# Minibinder design against a Nocardia PE domain-containing protein

The binder covers a largely helical surface on a PE domain-containing protein from Nocardia. Aromatic and aliphatic side chains make up much of this surface, with acidic residues and short stretches of loop alongside them.

Target sequence: MAQKVTIDYGQADIAAFKQGALSGHIKFDPDVVDDMVRVYDDLIDGLQKEIKSIEKITNVNNFGGFPSTQQLAEGFGRKADEYATVLKQFVVGATQLQEAYLIAGGKIKDAEAKNAQLIRIAGEGNPAQ

Starting minibinder, 69 residues: MSILKLLIKAFKLNMKYMSVEAAEFVYDIFKKYFKKFELFDDLFPDAEKELAEFKKIYKEYKNNKLKKQ

A model of the two together, with the target as the first chain:
């Protein structure tokens, strides 16, 4: 029996939230939705910067040479790909939440833009050729 | 700012505007994010402290909503 690594970033809960937004059960004032969504932009930026930092560190192979890599080199360096994978899935989850919030706030065109962003993130390296 | 602090900032701001039903969904989602960071406890030695802060924010949110009734 093969065991696959499946990260639960809350995709079922997010889907339930989106259903509530589409049905009108969950509604947000459009005037505050941008504030709610914008803080996820900061989170996504921080997650992506952390992903890049991890990938940079793992390529340099640093053991005890740099102050910022001490905590990475000992326990983190052997799990760098696993950690980066979790962070990448959180980027997907945060983008899905932004989409759901925009739907709940009636900002359907903005939600469609977030869905397009999500599809690009999930389907990286497969342009329409 | 650390990833855990960013999670708390996002959660706290969103709770400000939410109904109780929406807040339960978002709380459950963020709880899963914090539990994932426990798997990397050697990288986040303060993860338990930040999880406690997250739960405190939600408890205060629920208390405030009960007071408005």
């Amino acid at each position: 029996m093969a065991q696959k690594v499946t990260i639960d970033y809350g995709q079922a809960d997010i889907a339930a939230f989106k259903q509530g937004a589409l049905s009108g059960h969950i509604k947000f004032d459009p005037d505050v939705v941008d504030d709610m969504v914008r803080v996820y932009d900061d989170l996504i930026d921080g997650l992506q910067k952390e992903i890049k930092s991890i990938e940079k560190i793992t390529n340099v192979n640093n053991f005890g040479g740099f102050p910022s890599t001490q905590q990475l080199a000992e326990g983190f360096g052997r799990k760098a790909d696993e950690y980066a994978t979790v962070l990448k899935q959180f980027v997907v989850g945060a983008t899905q939440l932004q989409e759901a919030y925009l739907i709940a706030g009636g900002k359907i065109k903005d939600a469609e833009a977030k869905n397009a962003q999500l599809i690009r993130i999930a389907g990286e390296g497969n342009p329409a050729q | 700012m650390s990833i855990l602090k960013l999670l708390i900032k996002a959660f706290k701001l969103n709770m400000k505007y939410m109904s109780v039903e929406a807040a339960e969904f978002v709380y459950d989602i963020f709880k899963k994010y914090f539990k994932k960071f426990e798997l990397f406890d050697d990288l986040f030695p303060d993860a338990e402290k930040e999880l406690a802060e997250f739960k405190k924010i939600y408890k205060e949110y629920k208390n405030n909503k009960l007071k408005k009734q």

All structures and outcomes here come from computed predictions of the interface, not from measurements.

In the starting model, the binder's first helix lies along the target from Val32 to Leu47. Its second helix runs from target Phe17 and Phe28 past Tyr9 to Phe90, and the loop that follows covers target Tyr83. Each mutant is built from and compared with the template, meaning the best design so far.

## 1. M18I/I29T

M18I/I29T brings a large predicted loss. In the template, binder Met18 rests against target Phe28, Met36 and Tyr101, while binder Ile29 meets target Asp13, Ile14 and Leu97. The mutant cannot be placed reliably. Shorter reach at 18 or added polarity at 29 could weaken these mostly hydrophobic contacts.

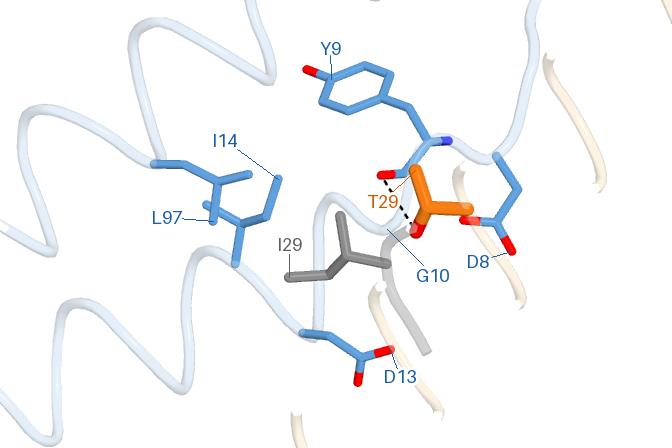
I29T beside target Asp13, Ile14 and Leu97, with the old side chain gray, the new one orange and target residues blue. The close-ups each come from a single predicted structure, whose polar contacts are dashed; the discussion ignores those that don't recur across predictions.

## 2. F30W/D42A

Computed binding drops sharply with F30W/D42A. Binder Phe30 originally touches target Tyr40, whereas binder Asp42 has no consistent partner. The larger indole may crowd the interface, but without a dependable model of the mutant, neither replacement can be singled out.

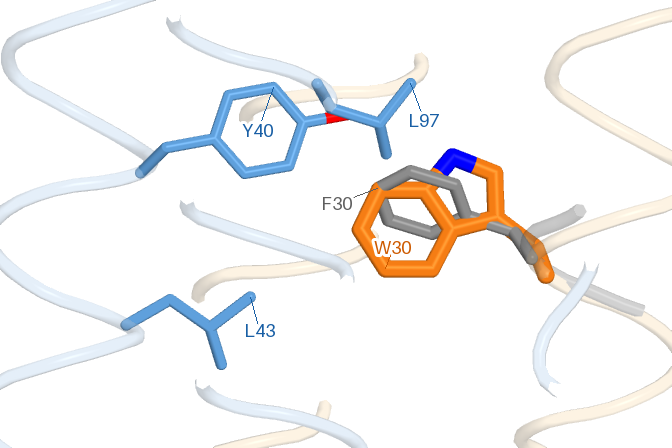
F30W near target Tyr40, Leu43 and Leu97.

## 3. A22V

A22V is expected to hurt. Binder Ala22, in the second helix, sits against target Phe17 and Phe28. The mutant's placement is uncertain, but valine branches close to the backbone, which may suit both the helix and these neighboring rings poorly.

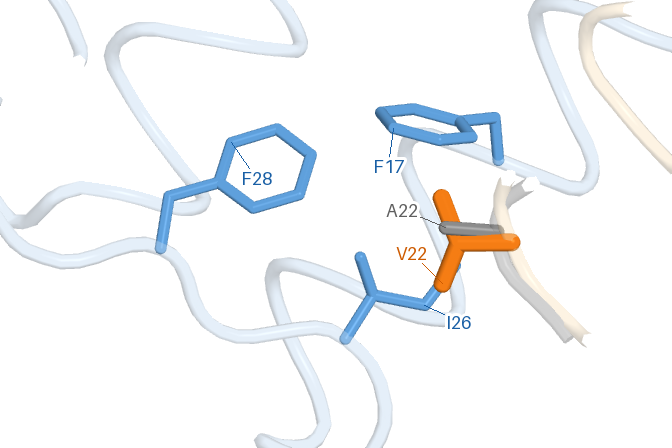
A22V laid onto the template's pose, with target Phe17, Ile26 and Phe28.

## 4. A10Y/K36Y/L39W

With A10Y/K36Y/L39W, computed binding goes down. In the template, binder Ala10 faces target Val39 and Tyr40, binder Lys36 lies along target Val86 and Phe90, and binder Leu39 grazes target Lys79. The added rings may demand too much room, though no reliable arrangement emerges to show this.

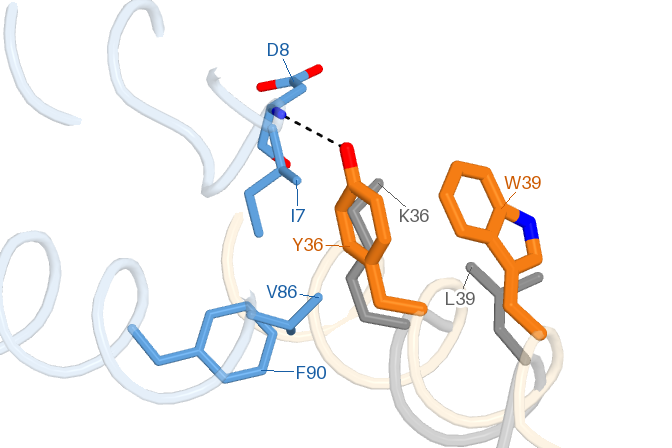
K36Y/L39W with target Ile7, Asp8, Val86 and Phe90.

## 5. I3M/A10I/K36N

I3M/A10I/K36N gives a predicted loss. Binder Ile3 normally meets target Gly46 and Leu47, and the mutant's contacts are unresolved. Extra bulk at binder position 10 is one possible cause; losing the long lysine chain beside target Phe90 is another.

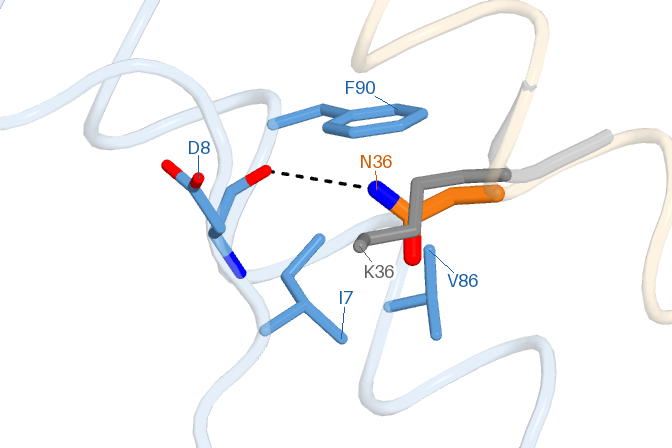
K36N with target Ile7, Asp8, Val86 and Phe90.

## 6. Y33R

Y33R is expected to hurt badly. Binder Tyr33 contacts target Tyr9 and Phe90 and hydrogen-bonds to the backbone of that Tyr9. The mutant has no trustworthy bound model. Arginine can donate hydrogen bonds too, so the loss suggests a need for an uncharged aromatic ring here.

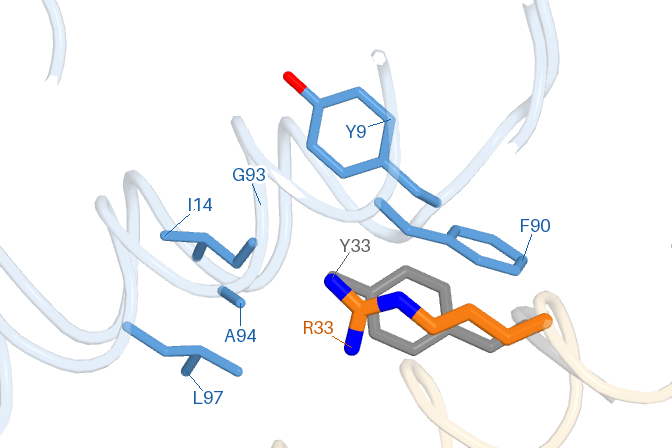
Y33R among target Tyr9, Phe90, Gly93 and Ala94.

## 7. L13K/L43F

L13K/L43F yields a predicted gain and becomes the template. Binder Lys13 keeps the leucine's contact with target Val39. In the binder's loop, Leu43 reaches only target Tyr83, while its phenylalanine replacement also reaches target Ile54 and Ala80. This wider hydrophobic coverage plausibly helps, although neither replacement is tested alone.

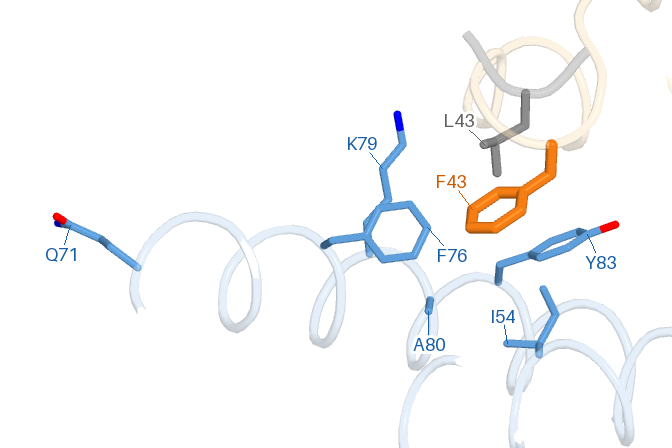
L43F near target Ile54, Ala80 and Tyr83.

## 8. Y17D/F30T/L39Y

A large predicted loss follows Y17D/F30T/L39Y. The template's Tyr17 covers target Val32 and Met36, its Phe30 meets target Tyr40, and its Leu39 is peripheral. Trading two rings for small polar groups probably sacrifices hydrophobic contact, but the mutant's position is too uncertain to tell.

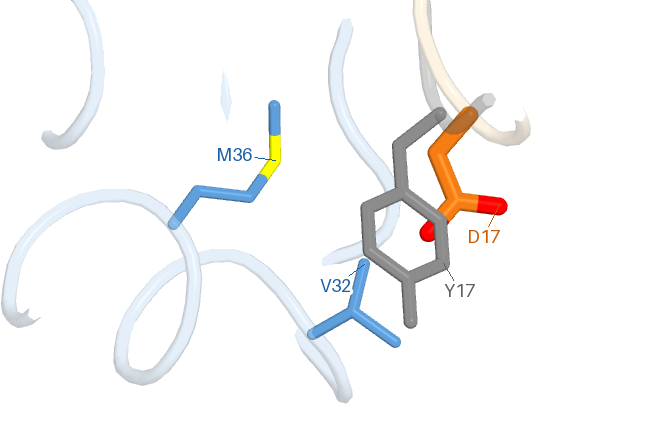
Y17D laid onto the template's pose, with target Val32 and Met36.

## 9. F40N

F40N lowers computed binding. In the loop, binder Phe40 spreads across target Lys79, Glu82, Tyr83 and Val86; asparagine only brushes the last two. Binder Phe37 also loses touch with target Tyr83, suggesting that the ring at 40 both covers the target helix and supports its neighbor.

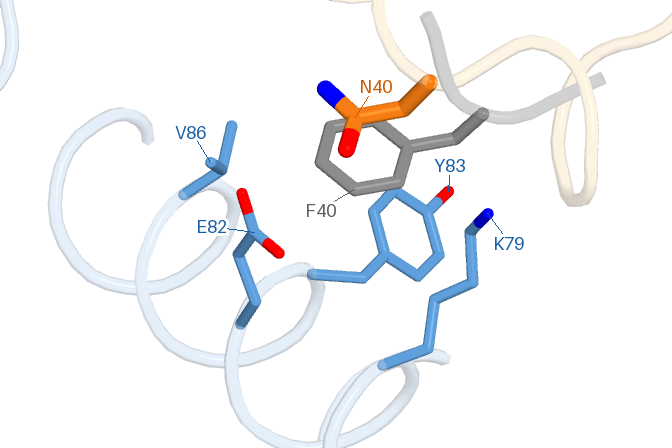
F40N with target Lys79, Glu82, Tyr83 and Val86.

## 10. N14D/F43R

N14D/F43R leaves computed binding about level, and the template stays. Binder Asp14 loses the asparagine's hydrogen bond to the backbone of target Met36, but touches that residue and target Val39. Binder Arg43 gives up target Ile54 and Ala80, keeps Tyr83 and forms a salt bridge with Glu50. That charge pair may offset the lost hydrophobic contact.

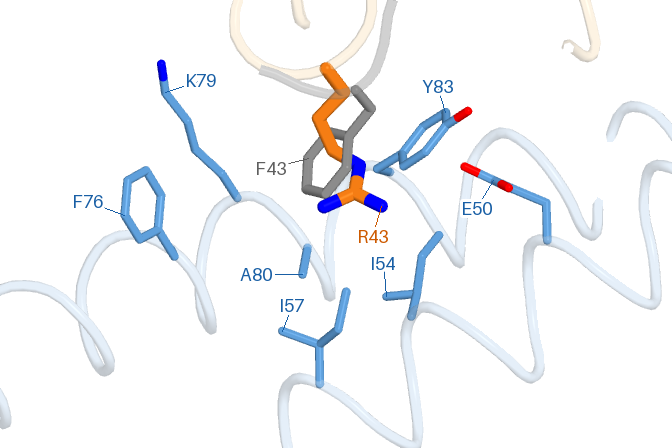
F43R near target Glu50, Ile54, Ala80 and Tyr83.

## 11. Y17F/A22Q

Y17F/A22Q makes little predicted difference and is not kept. Binder Phe17 covers target Val32 and Met36 as tyrosine does, so the hydroxyl seems dispensable. Binder Gln22 only skims target Phe28, the alanine's partner, and nearby residues; its flexible chain may turn aside where valine cannot. Binder Asn14 also regains hydrogen bonds to target Tyr40 and Tyr101, which could mask a cost.

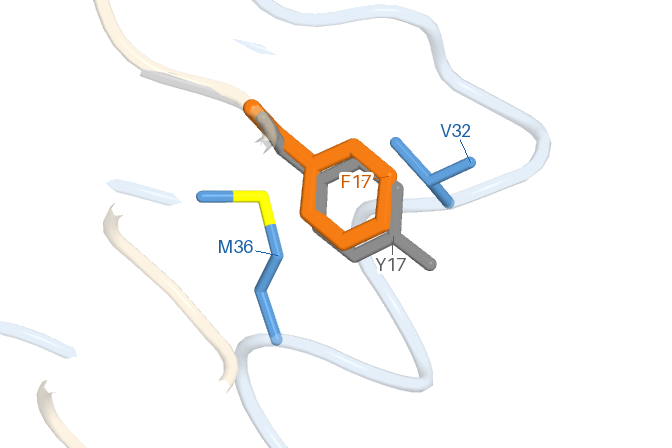
Y17F beside target Val32 and Met36.

## 12. Y33W

Computed binding goes up with Y33W, which joins the template. Binder Trp33 preserves the hydrogen bond to the target Tyr9 backbone and the contacts with target Tyr9 and Phe90, then extends to Gly93 and Ala94. The indole appears to fill this site more fully while still supplying a donor.

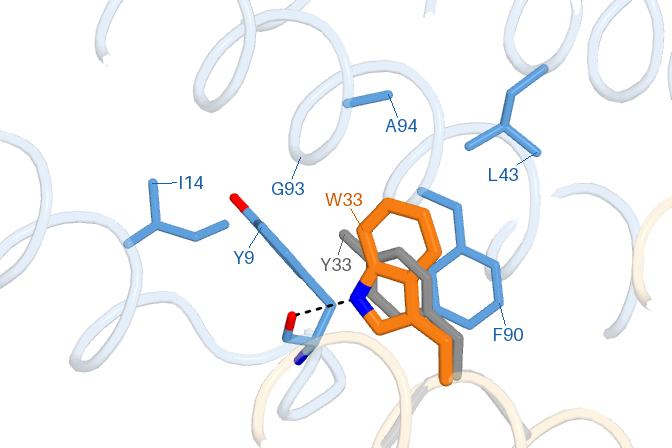
Y33W among target Tyr9, Phe90, Gly93 and Ala94.

## 13. K9R/Y17T/F37S

K9R/Y17T/F37S is expected to hurt. Binder Arg9 turns a marginal contact with target Asp42 into a salt bridge. However, binder Thr17 loses target Met36, and binder Ser37 only grazes target Phe90, where phenylalanine engages Tyr83, Leu87 and Phe90. The missing rings probably outweigh the new charge pair.

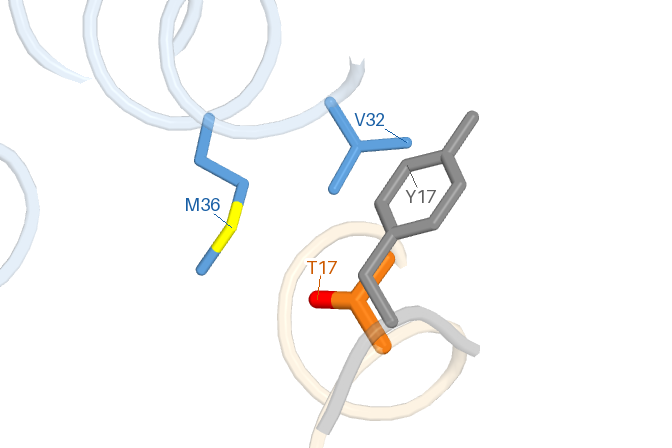
Y17T beside target Val32 and Met36.

## 14. N14E/F40Y/F44V

N14E/F40Y/F44V is expected to help, and all three replacements carry forward. Binder position 14 leaves target Met36 and, as glutamate, hydrogen-bonds to target Tyr40 and Tyr101, whose hydroxyls suit a carboxylate. The binder's own Tyr40 adds target Lys79 to the template's contacts with Glu82, Tyr83 and Val86, while binder Val44 retains target Tyr83. The hydrogen bonds are a plausible source of the gain, but their share is not isolated.

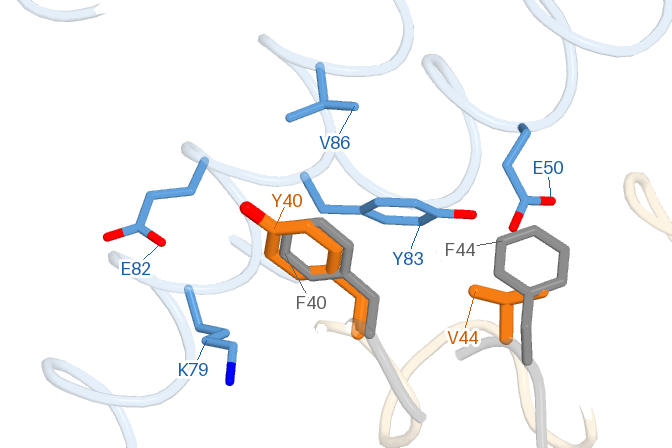
F40Y/F44V with target Lys79, Glu82, Tyr83 and Val86.

## 15. F30Y/W33R/K36I

Computed binding falls with F30Y/W33R/K36I. Binder Tyr30 hydrogen-bonds to target Tyr40, and binder Ile36 adds target Tyr9 and Val86. Binder Arg33, though, keeps only target Phe90 of the tryptophan's partners and loses the backbone hydrogen bond. Given the result of Y33R alone, arginine is the likeliest cause.

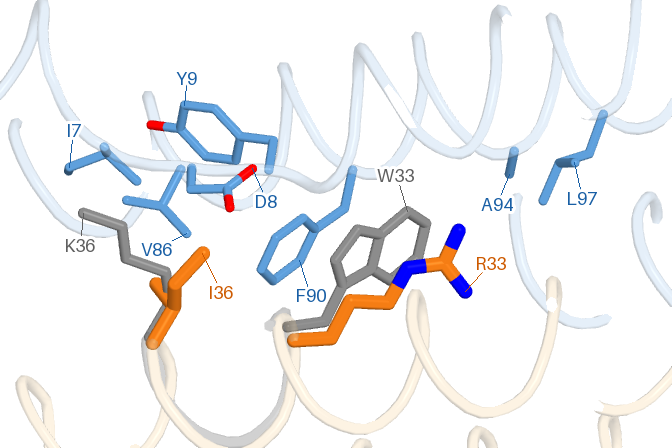
W33R/K36I near target Ile7, Tyr9, Val86 and Phe90.

## 16. F25I/K36I

The prediction for F25I/K36I is essentially unchanged, so the template stands. Binder Ile25 keeps target Phe17 but exchanges Ala16 and Ile26 for Asp13. Binder Ile36 adds target Tyr9 and Val86 to the lysine's partners, Ile7 and Phe90. The effects may cancel, or both may be small.

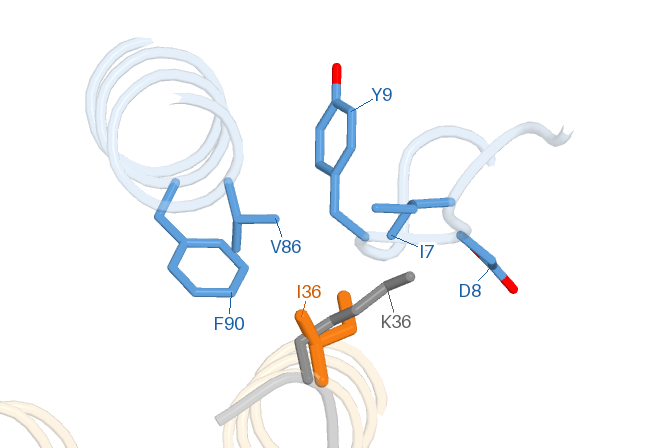
K36I with target Ile7, Tyr9, Val86 and Phe90.

## 17. D28N/F37L

Computed binding holds steady with D28N/F37L, which is not adopted. Binder Asn28 removes a negative charge near target Asp13 without gaining a partner. Binder Leu37 keeps target Tyr83 and Phe90 but loses Leu87. A smaller hydrophobic residue may suffice here, or reduced repulsion may compensate for it.

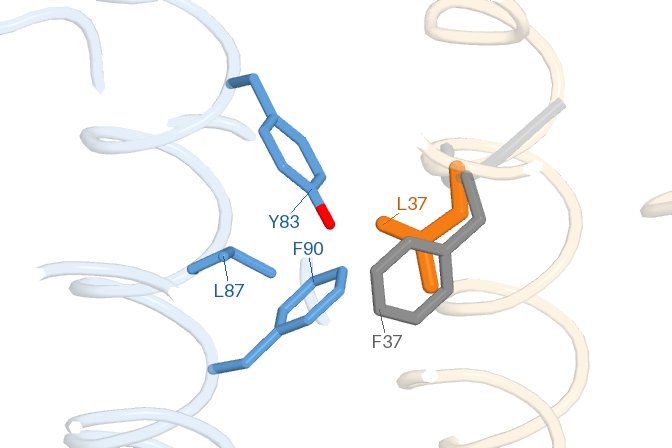
F37L beside target Tyr83, Leu87 and Phe90.

## 18. E14N/M18Q/F37W

E14N/M18Q/F37W produces a large predicted loss. Binder Asn14 hydrogen-bonds to target Tyr101 but not Tyr40, and binder Gln18 keeps target Phe28 while losing Met36 and Tyr101. Binder Trp37 adds contact with target Leu47 and a hydrogen bond to target Tyr83. The losses around target Tyr101 may dominate, though strain from the tryptophan cannot be excluded.

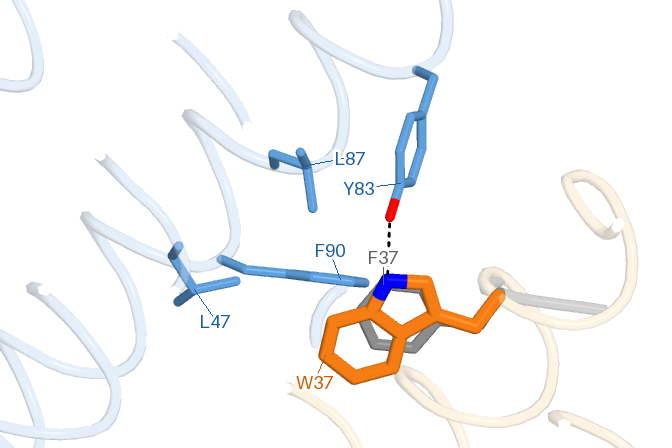
F37W among target Leu47, Tyr83, Leu87 and Phe90.

## The resulting design

The best design is mutant 14, which combines L13K/N14E/Y33W/F40Y/L43F/F44V. It shows a large predicted gain over the start, and its interface is modelled with confidence.

Final sequence: MSILKLLIKAFKKEMKYMSVEAAEFVYDIFKKWFKKFELYDDFVPDAEKELAEFKKIYKEYKNNKLKKQ

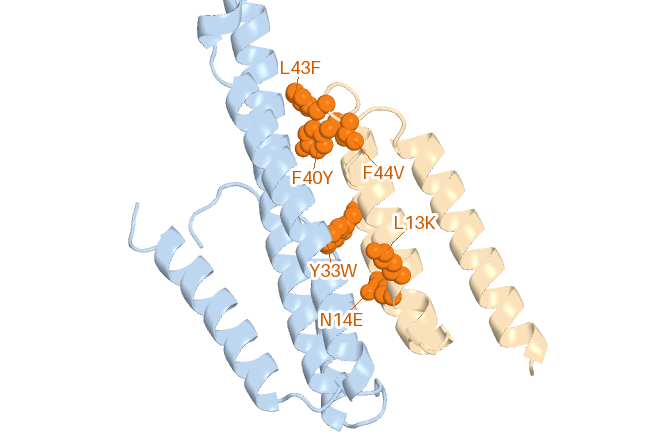
The whole final complex, with the target pale blue, the binder pale orange and side chains that differ from the start as orange spheres.

## What this target wants from a binder

The predictions most clearly favor aromatic rings at binder positions 33 and 40, both tested by single replacements. Position 33 does best with tryptophan, which reaches target Phe90 and Ala94 while donating a hydrogen bond to the target Tyr9 backbone. Position 40 suits phenylalanine or tyrosine lying across target Tyr83 and Val86.

Combined replacements give less certain guidance. They favor binder Glu14 against target Tyr40 and Tyr101, an aromatic residue at binder position 17, and keeping the binder's hydrophobic Met18, Ile29 and Phe30. Phenylalanine suits binder positions 37 and 43, although leucine at 37 and a salt-bridging arginine at 43 appear tolerable.

The predictions argue against Arg33, Asn40 and Val22 in the binder and, more tentatively, against bulk at position 10 or small polar residues at 17, 29, 30 and 37. Overall, they favor preserving hydrophobic coverage, since an added salt bridge or hydrogen bond does not reliably make up for losing it.